# A nanobody against SdpR, side chain by side chain

How does a binder grip a surface where acidic side chains sit among hydrophobic ones? Burying a greasy patch pays, but burying a carboxylate means stripping away its water and finding it a new partner. That was the problem posed by this site on SdpR, a bacterial transcriptional repressor. Every structure and outcome here came from computation, with no measurement behind it.

The target: MPFGDTFKALSDPTRREILSLLRQGSMTAGQIVEHFDTTGATISHHLNILRQAGLIEDRKSGKYIYYELNTTVFQEVLSWLQTLMEEQHHEKDQ

The starting nanobody: QVQLQESGGGLVQAGGSLRLSCAASGTIASTSTMGWYRQAPGKEREFVATISSNGITLYADSVKGRFTISRDNAKNTVYLQMNSLKPEDTAVYYCAVKERIEDDEDDFEKYWGQGTQVTVSS

A model of the two together, with the target as the first chain:
């Protein structure tokens, strides 16, 4: 199955909520934690899972690490899902 | 130190709208995040929506597209516009403010309002 790590990362509701935040702009871990009723360590764990799955990237600016979406991976997943939703006949010989 | 006053709750028929307000008194850090939570009878308190000081929002899936959170930083007030209300939205709605005490990601103060009742009749 392609994108196995991607789908595992997306399976958790907290990680999907983090992605919803990052869609609106880059954020530090502290800015992300402000939206949740959990610890900074828990959020950092989720960020690491998302980063290792390629769904987000980190960028150092000054003394802070900023996280942002990796939109290329989302486009690849979307493209693959579209092929699964279509009934396809092999048309290359035509 | 921070006191929160909710208003705008009440009884409304399904499909109707309400607008909740929450004014914070006292000193709030400019980097605070404000939000709304709700608790139905016999259920745990659940997240509804949050908004950061620079306008970044998060919504629970159950309210997305129907509820809109906004804030007025000059008045230290957060709002929740609730449209297309359903009986399942019946709950006590609580305002919350979460502020970072220092630049430490784990050092937060969280303040709760006393709650305002929203009842949606079918």
């Amino acid at each position: 199955m392609p994108f196995g790590d991607t789908f595992k990362a997306l399976s958790d509701p907290t990680r999907r909520e983090i992605l919803s935040l990052l869609r609106q702009g880059s954020m530090t871990a502290g800015q992300i934690v402000e939206h949740f009723d959990t610890t900074g360590a828990t959020i950092s764990h989720h960020l690491n899972i998302l980063r290792q799955a390629g769904l987000i990237e980190d960028r150092k600016s000054g003394k802070y690490i900023y996280y942002e979406l990796n939109t290329t991976v989302f486009q690849e997943v979307l493209s693959w899902l579209q092929t699964l939703m279509e009934e396809q006949h092999h048309e290359k010989d035509q | 130190q921070v006191q929160l006053q909710e208003s705008g709750g009440g009884l409304v028929q399904a499909g109707g709208s309400l607008r909740l307000s929450c004014a914070a008194s006292g000193t709030i850090a400019s980097t605070s995040t404000m939000g709304w939570y709700r608790q139905a009878p016999g259920k745990e308190r659940e997240f509804v929506a949050t908004i950061s000081s620079n306008g970044i929002t998060l919504y629970a899936d159950s309210v997305k597209g129907r509820f809109t959170i906004s804030r007025d930083n000059a008045k230290n007030t957060v709002y929740l516009q609730m449209n297309s209300l359903k009986p399942e939205d019946t709950a006590v709605y609580y305002c919350a403010v979460k502020e970072r005490i220092e630049d430490d990601e784990d050092d937060f103060e969280k303040y709760w309002g006393q709650g305002t009742q929203v009842t949606v009749s079918s």

Numbering runs sequentially along each chain, without an antibody scheme. At the start, the binder's CDR2 lay against target L21, Q24, M27 and F36, while CDR3 reached target G30, V33, E34 and D37. A script chose the mutations, and each step was built on the running best and compared with it.

## CDR2 and its surroundings

We first examined T33R with L58Y. Predicted binding was greatly diminished. Binder T33, in CDR1, had hydrogen-bonded to target E34, and binder L58, in CDR2, had rested on target E17, L21 and F36. With both enlarged, no reliable pose emerged. Crowding was plausible at either position, and the starting design stayed.

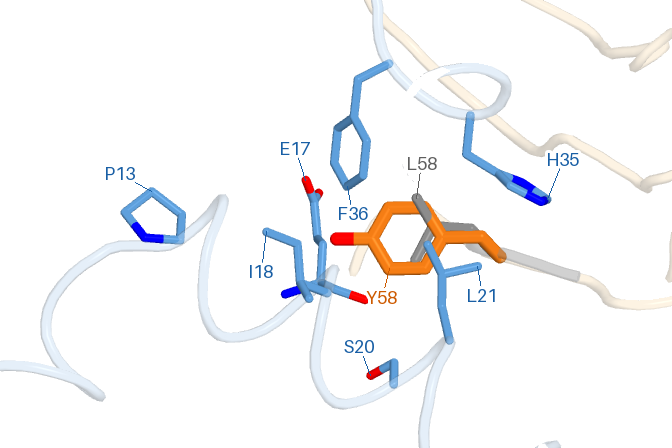
L58Y laid onto the earlier pose near target E17, L21 and F36, with the old side chain gray, the new one orange and target residues blue. Only one of the repeated predictions is pictured each time, with dashes for its possible hydrogen bonds; some don't hold up in repeat predictions, and the text doesn't count them.

In the prediction, I51L appeared to compromise binding. This CDR2 isoleucine had only grazed target H35, and leucine made no lasting contact, although binder I56 now leaned on H35. The contacts did not explain the loss, and I51 stayed.

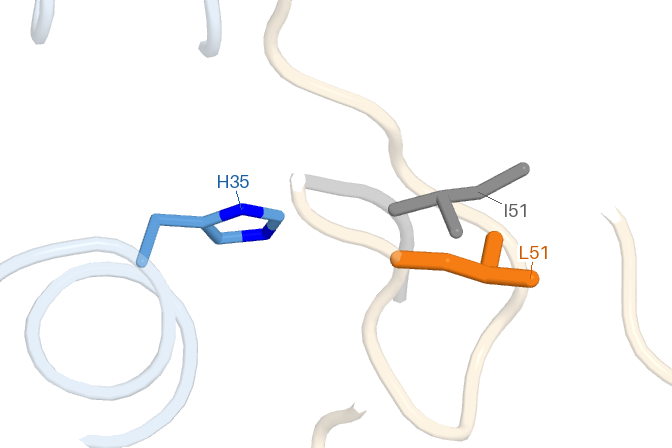
I51L beside target H35.

With S52D, N54R and I56V, the binder was expected to bind more readily. Within CDR2, S52 had hardly reached target H35, whereas aspartate hydrogen-bonded to it and packed against it, despite the nearby negative charge of target E34. Arginine gave position 54 a new contact with target Q31. The smaller V56 kept target Q24 and M27 but let go of L21. The added contacts probably outweighed the costs, though no single mutation could take the credit. All three entered the running best.

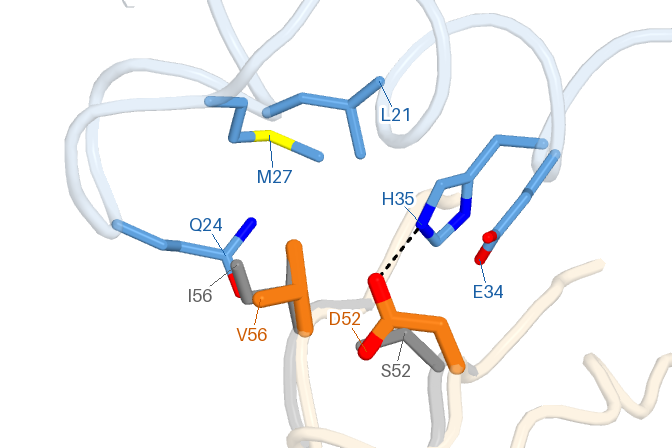
I56V and S52D with target L21, Q24, M27, E34 and H35.

Evaluating R54S, L58P and F108A suggested far poorer predicted binding. Binder R54 had lain against target Q31, L58 against E17, L21 and F36, and F108, in CDR3, against V33 and E34. All three replacements offered less surface, and proline also constrains the backbone. The variant could not be placed with confidence and was dropped.

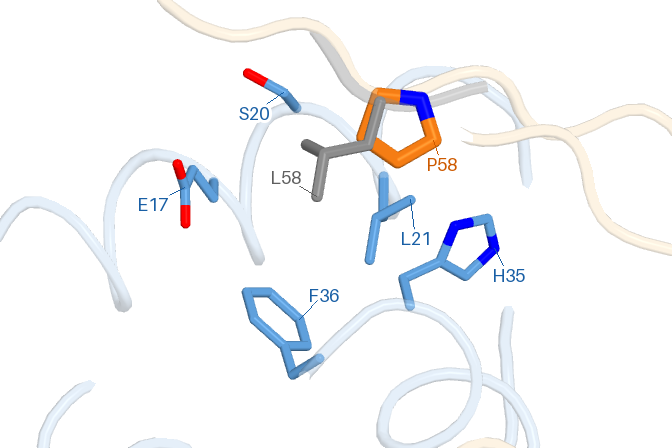
L58P laid onto the earlier pose near target E17, L21 and F36.

## CDR3 and the acidic edge

Next we examined T57N, K98V and E105Y. Modelled binding was sharply diminished. In CDR2, N57 kept the backbone hydrogen bond to target Q24, and in CDR3, Y105 settled on target G40, where glutamate had brushed G30. But binder K98 had hydrogen-bonded to the backbone of target V33 and F36 and packed on E34, and valine did none of this. The pose shifted, and framework Y37 lost its hydrogen bond to target D37. Losing lysine's amine seemed the likeliest cause, and none of the three was kept.

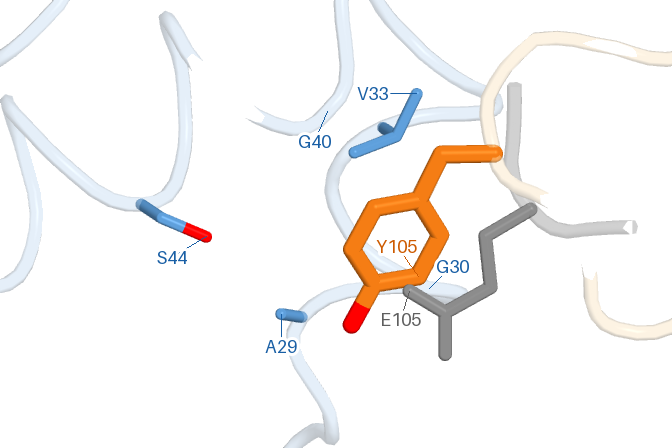
E105Y with target G30, V33 and G40.

By calculation, R100W with D106N appeared to compromise binding severely. Binder R100 had formed a salt bridge with target E34 and a hydrogen bond to the backbone of G30; tryptophan merely lay against E34. N106 lost a faint contact with target G40, and binder F108 left target V33. Packing apparently could not replace the charge pair, although the second mutation clouded that reading. Both were discarded.

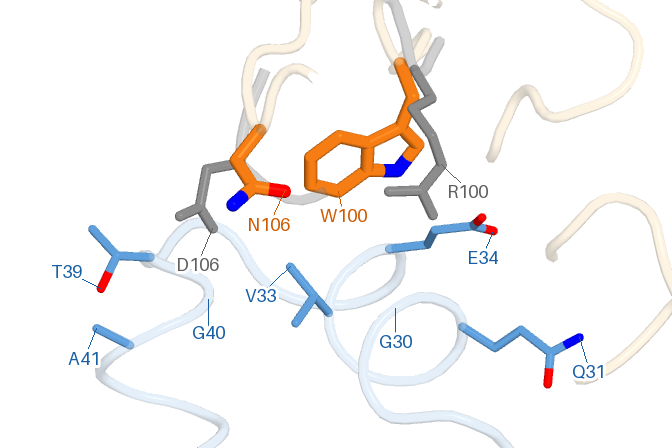
R100W and D106N with target G30, E34 and G40.

With F108Y, the binder was predicted to bind about as before. Either ring covered target V33 and E34, suggesting room for the hydroxyl but no reward for it. Binder Y37 lost its hydrogen bond to target D37, evidently at little net cost. The running best kept F108.

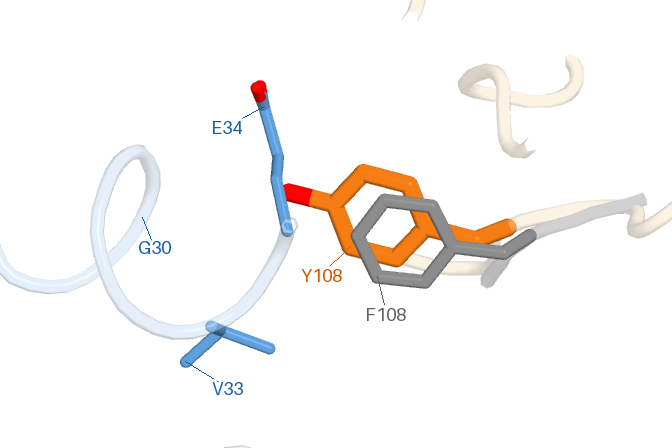
F108Y with target G30, V33 and E34.

Evaluating R54Q and K110Y suggested poorer computed binding. Glutamine only skimmed target Q31, where arginine had packed. In CDR3, K110 had formed a salt bridge with target D37, which tyrosine scarcely reached, and binder Y37 also lost its bond to D37. Removing two positive charges facing an acidic surface may have been the trouble. Neither mutation was kept.

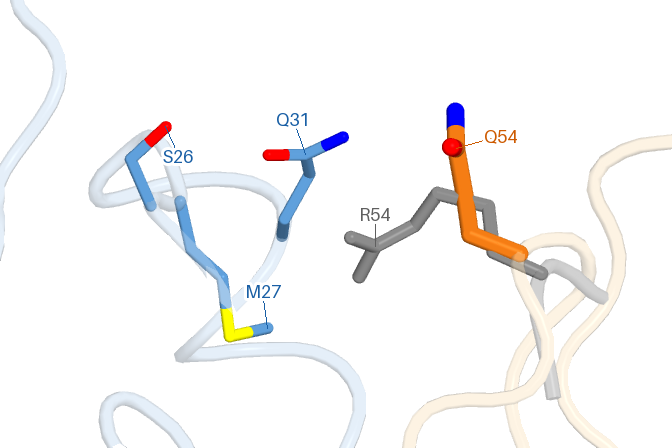
R54Q with target S26, M27 and Q31.

## The rim of the site

We then examined T33I with G55L. Predicted binding was diminished. Isoleucine still packed on target E34 but lacked threonine's hydroxyl to bond with it. Leucine at CDR2 position 55 was as marginal to target Q24 as glycine had been, and binder K98 moved a backbone hydrogen bond from target V33 to E34. Either the missing hydroxyl or the loss of glycine's flexibility could have been responsible, and the running best stood.

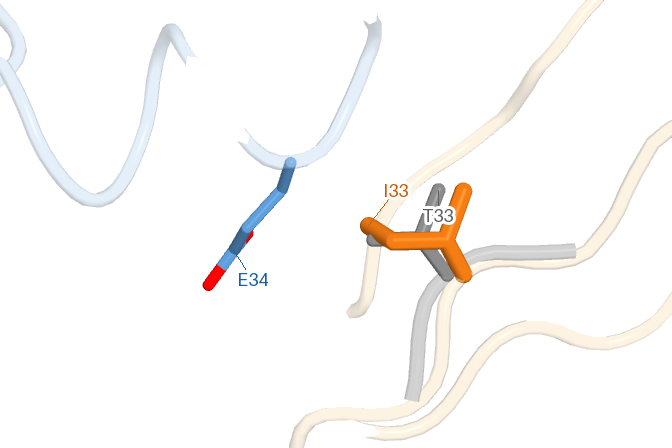
T33I beside target E34.

In the model, T33N, V56M and L58K appeared to compromise binding badly. No trustworthy pose remained to show what became of binder T33's bond to target E34, or V56's packing on target Q24 and M27. Lysine at 58 might have suited target E17, but it would also have brought a charge to hydrophobic L21 and F36. That remained one suspect among three, and the set was dropped.

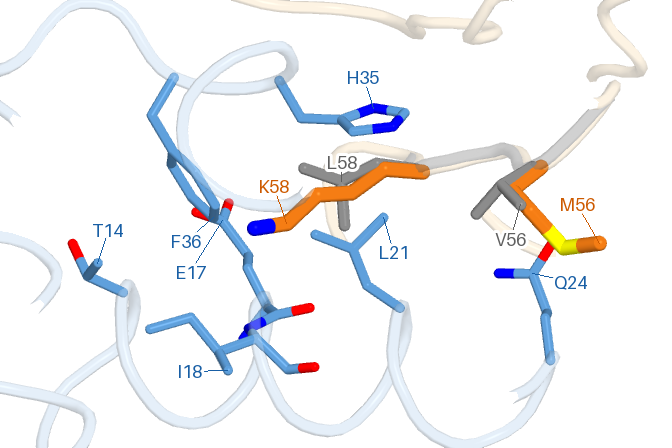
L58K and V56M laid onto the earlier pose near target E17, L21, Q24 and F36.

With I101V and E102R, the binder was expected to bind more readily. Neither CDR3 position held a steady contact with the target, before or after, but binder D106 now packed on target V33 and G40. The loop may have settled differently, or exchanging an acid for a base may have suited the acidic site. Both mutations joined the running best, in which binder R54 also showed a salt bridge to target E34.

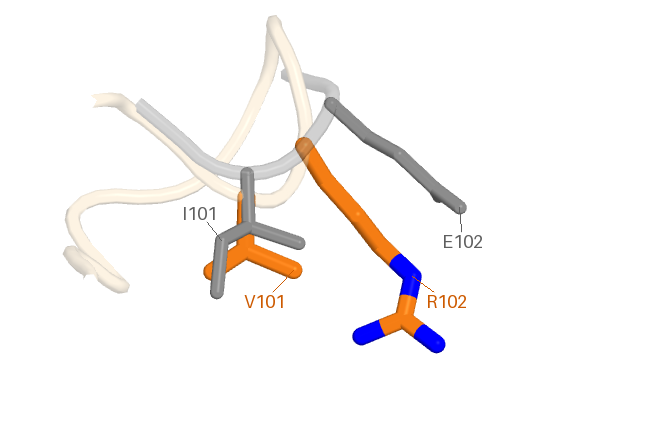
I101V and E102R, with no target residue close enough to be drawn.

## Around target E34 and H35

Evaluating R54Y suggested far poorer predicted binding. Tyrosine lost the salt bridge to target E34 and made only glancing contact with Q31, while binder D106 slipped off target V33. This mutation came alone, so arginine clearly mattered in this design, probably through its charge and reach. R54 stayed.

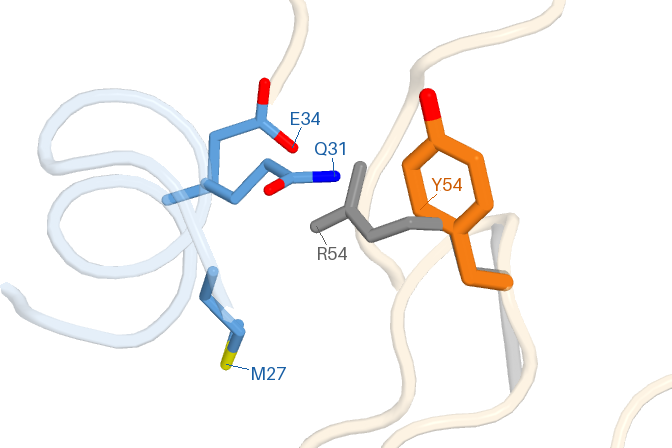
R54Y with target M27, Q31 and E34.

Next we examined T33P, R54K and V56I. Computed binding was greatly diminished. Proline touched target E34 without threonine's hydrogen bond. Lysine kept target Q31 but missed the salt bridge to E34, so a positive charge did not guarantee that pairing. Isoleucine kept target Q24 and M27 but lost a contact valine had by then made with H35. Binder T50 and D52 gained contacts, while Y37, K98 and R100 each lost one. The changes were too widespread to blame on one mutation, and all were discarded.

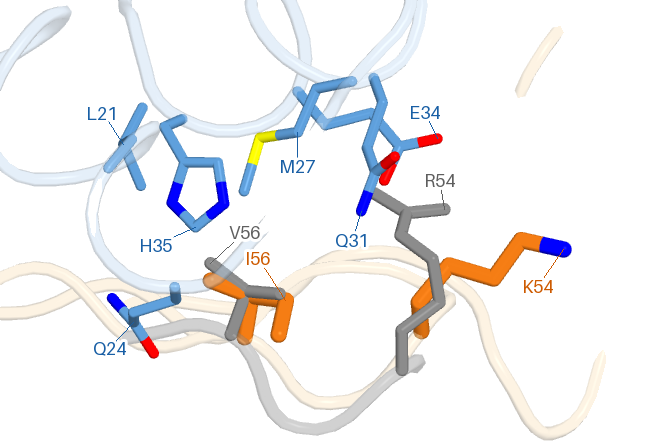
V56I and R54K with target Q24, M27, Q31, E34 and H35.

By calculation, R100F appeared to compromise binding severely. The ring packed on target V33 and E34 but gave up arginine's salt bridge to E34 and hydrogen bond to the G30 backbone. Binder K98 and D106 also lost packing, although D106 gained a hydrogen bond to the target G40 backbone. Together with the tryptophan variant, this suggested that position 100 needed charge and hydrogen bonding more than bulk. R100 stayed.

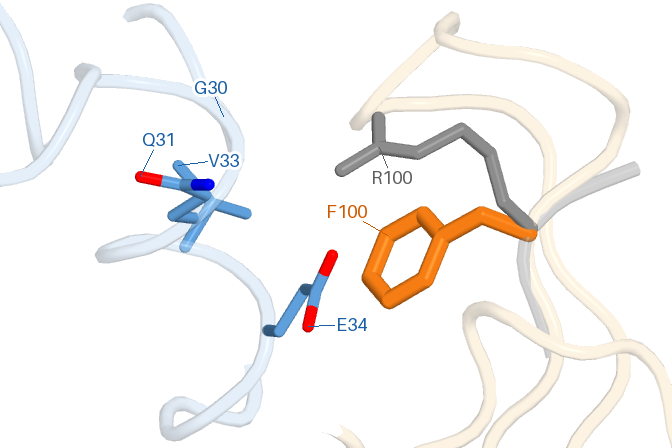
R100F with target G30, V33 and E34.

With T50N, the binder was predicted to bind more readily. At the base of CDR2, threonine had hydrogen-bonded to target H35. Asparagine bonded to both its side chain and its backbone, and packed against it too. An amide can donate and accept through separate atoms, which probably let it engage H35 more fully. Although binder T33 eased away from target E34, this became the running best.

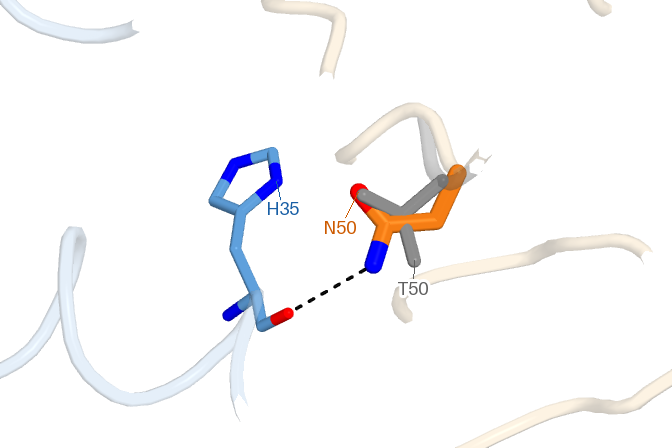
T50N beside target H35.

Evaluating T33V, R54S and D106E suggested poorer modelled binding. Valine packed on target E34, which threonine now hardly met. Serine, however, lost arginine's contacts with target Q31 and E34, and the longer glutamate lost aspartate's seat on target V33 and G40. Binder K98 also lost hydrogen bonds to the target backbone. The new packing apparently could not repay these losses, and the set was dropped.

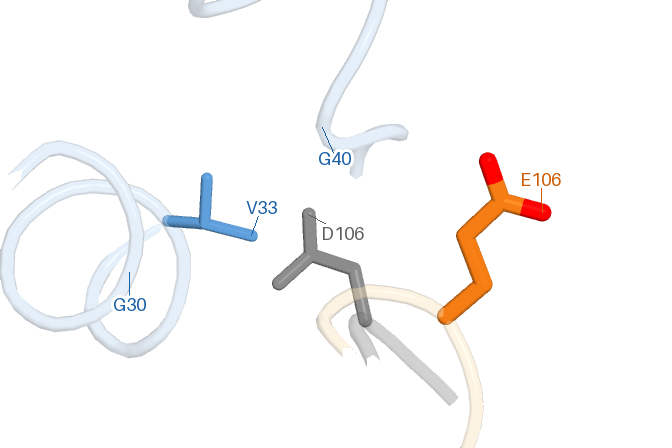
D106E with target G30, V33 and G40.

We also examined D52L with D106T. Predicted binding was sharply diminished. Leucine removed the like charge beside target E34, but also the group that hydrogen-bonded to H35, and threonine replaced the aspartate resting on target V33 and G40. With no dependable pose, the two effects could not be separated. Both aspartates stayed.

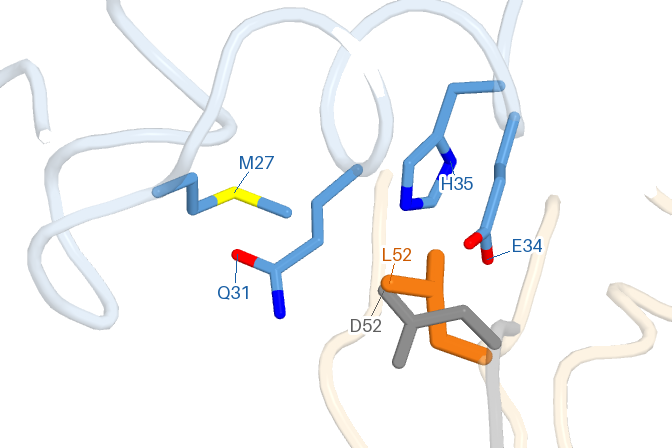
D52L with target M27, Q31, E34 and H35.

## The whole interface

The overall best carried T50N, S52D, N54R, I56V, I101V and E102R. Its modelled interface was confident, and its predicted binding was far better than at the start.

Its sequence: QVQLQESGGGLVQAGGSLRLSCAASGTIASTSTMGWYRQAPGKEREFVANIDSRGVTLYADSVKGRFTISRDNAKNTVYLQMNSLKPEDTAVYYCAVKERVRDDEDDFEKYWGQGTQVTVSS

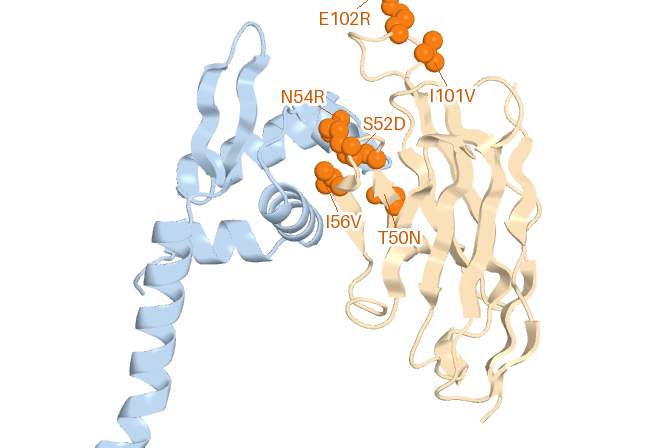
The final complex, with the target pale blue, the binder pale orange and side chains that differ from the start shown as orange spheres.

So what did this target want? Most clearly, the predictions favored arginines at binder positions 54 and 100, both pairing with target E34; an aromatic replacement alone at either was very costly. They favored compact polar side chains at target H35, with N50 tested alone and D52 only in company. Binder K98 bonded to the target backbone, and K110 and Y37 met target D37, though the Y37 bond seemed dispensable.

For packing, the favored design used binder V56 on target L21, Q24, M27 and H35, L58 on target E17, L21 and F36, and D106 on target V33 and G40. Position 108 covered target V33 and E34 about equally well with phenylalanine or tyrosine.

The predictions argued against trading charged or hydrogen-bonding side chains for hydrophobic bulk around target E34 and D37. They also counselled caution at binder T33, L58 and D106, where every replacement fared worse, though always alongside other mutations. Above all, they favored long, positively charged side chains that reached the target's acids and backbone carbonyls, with aliphatic residues kept on its hydrophobic patch.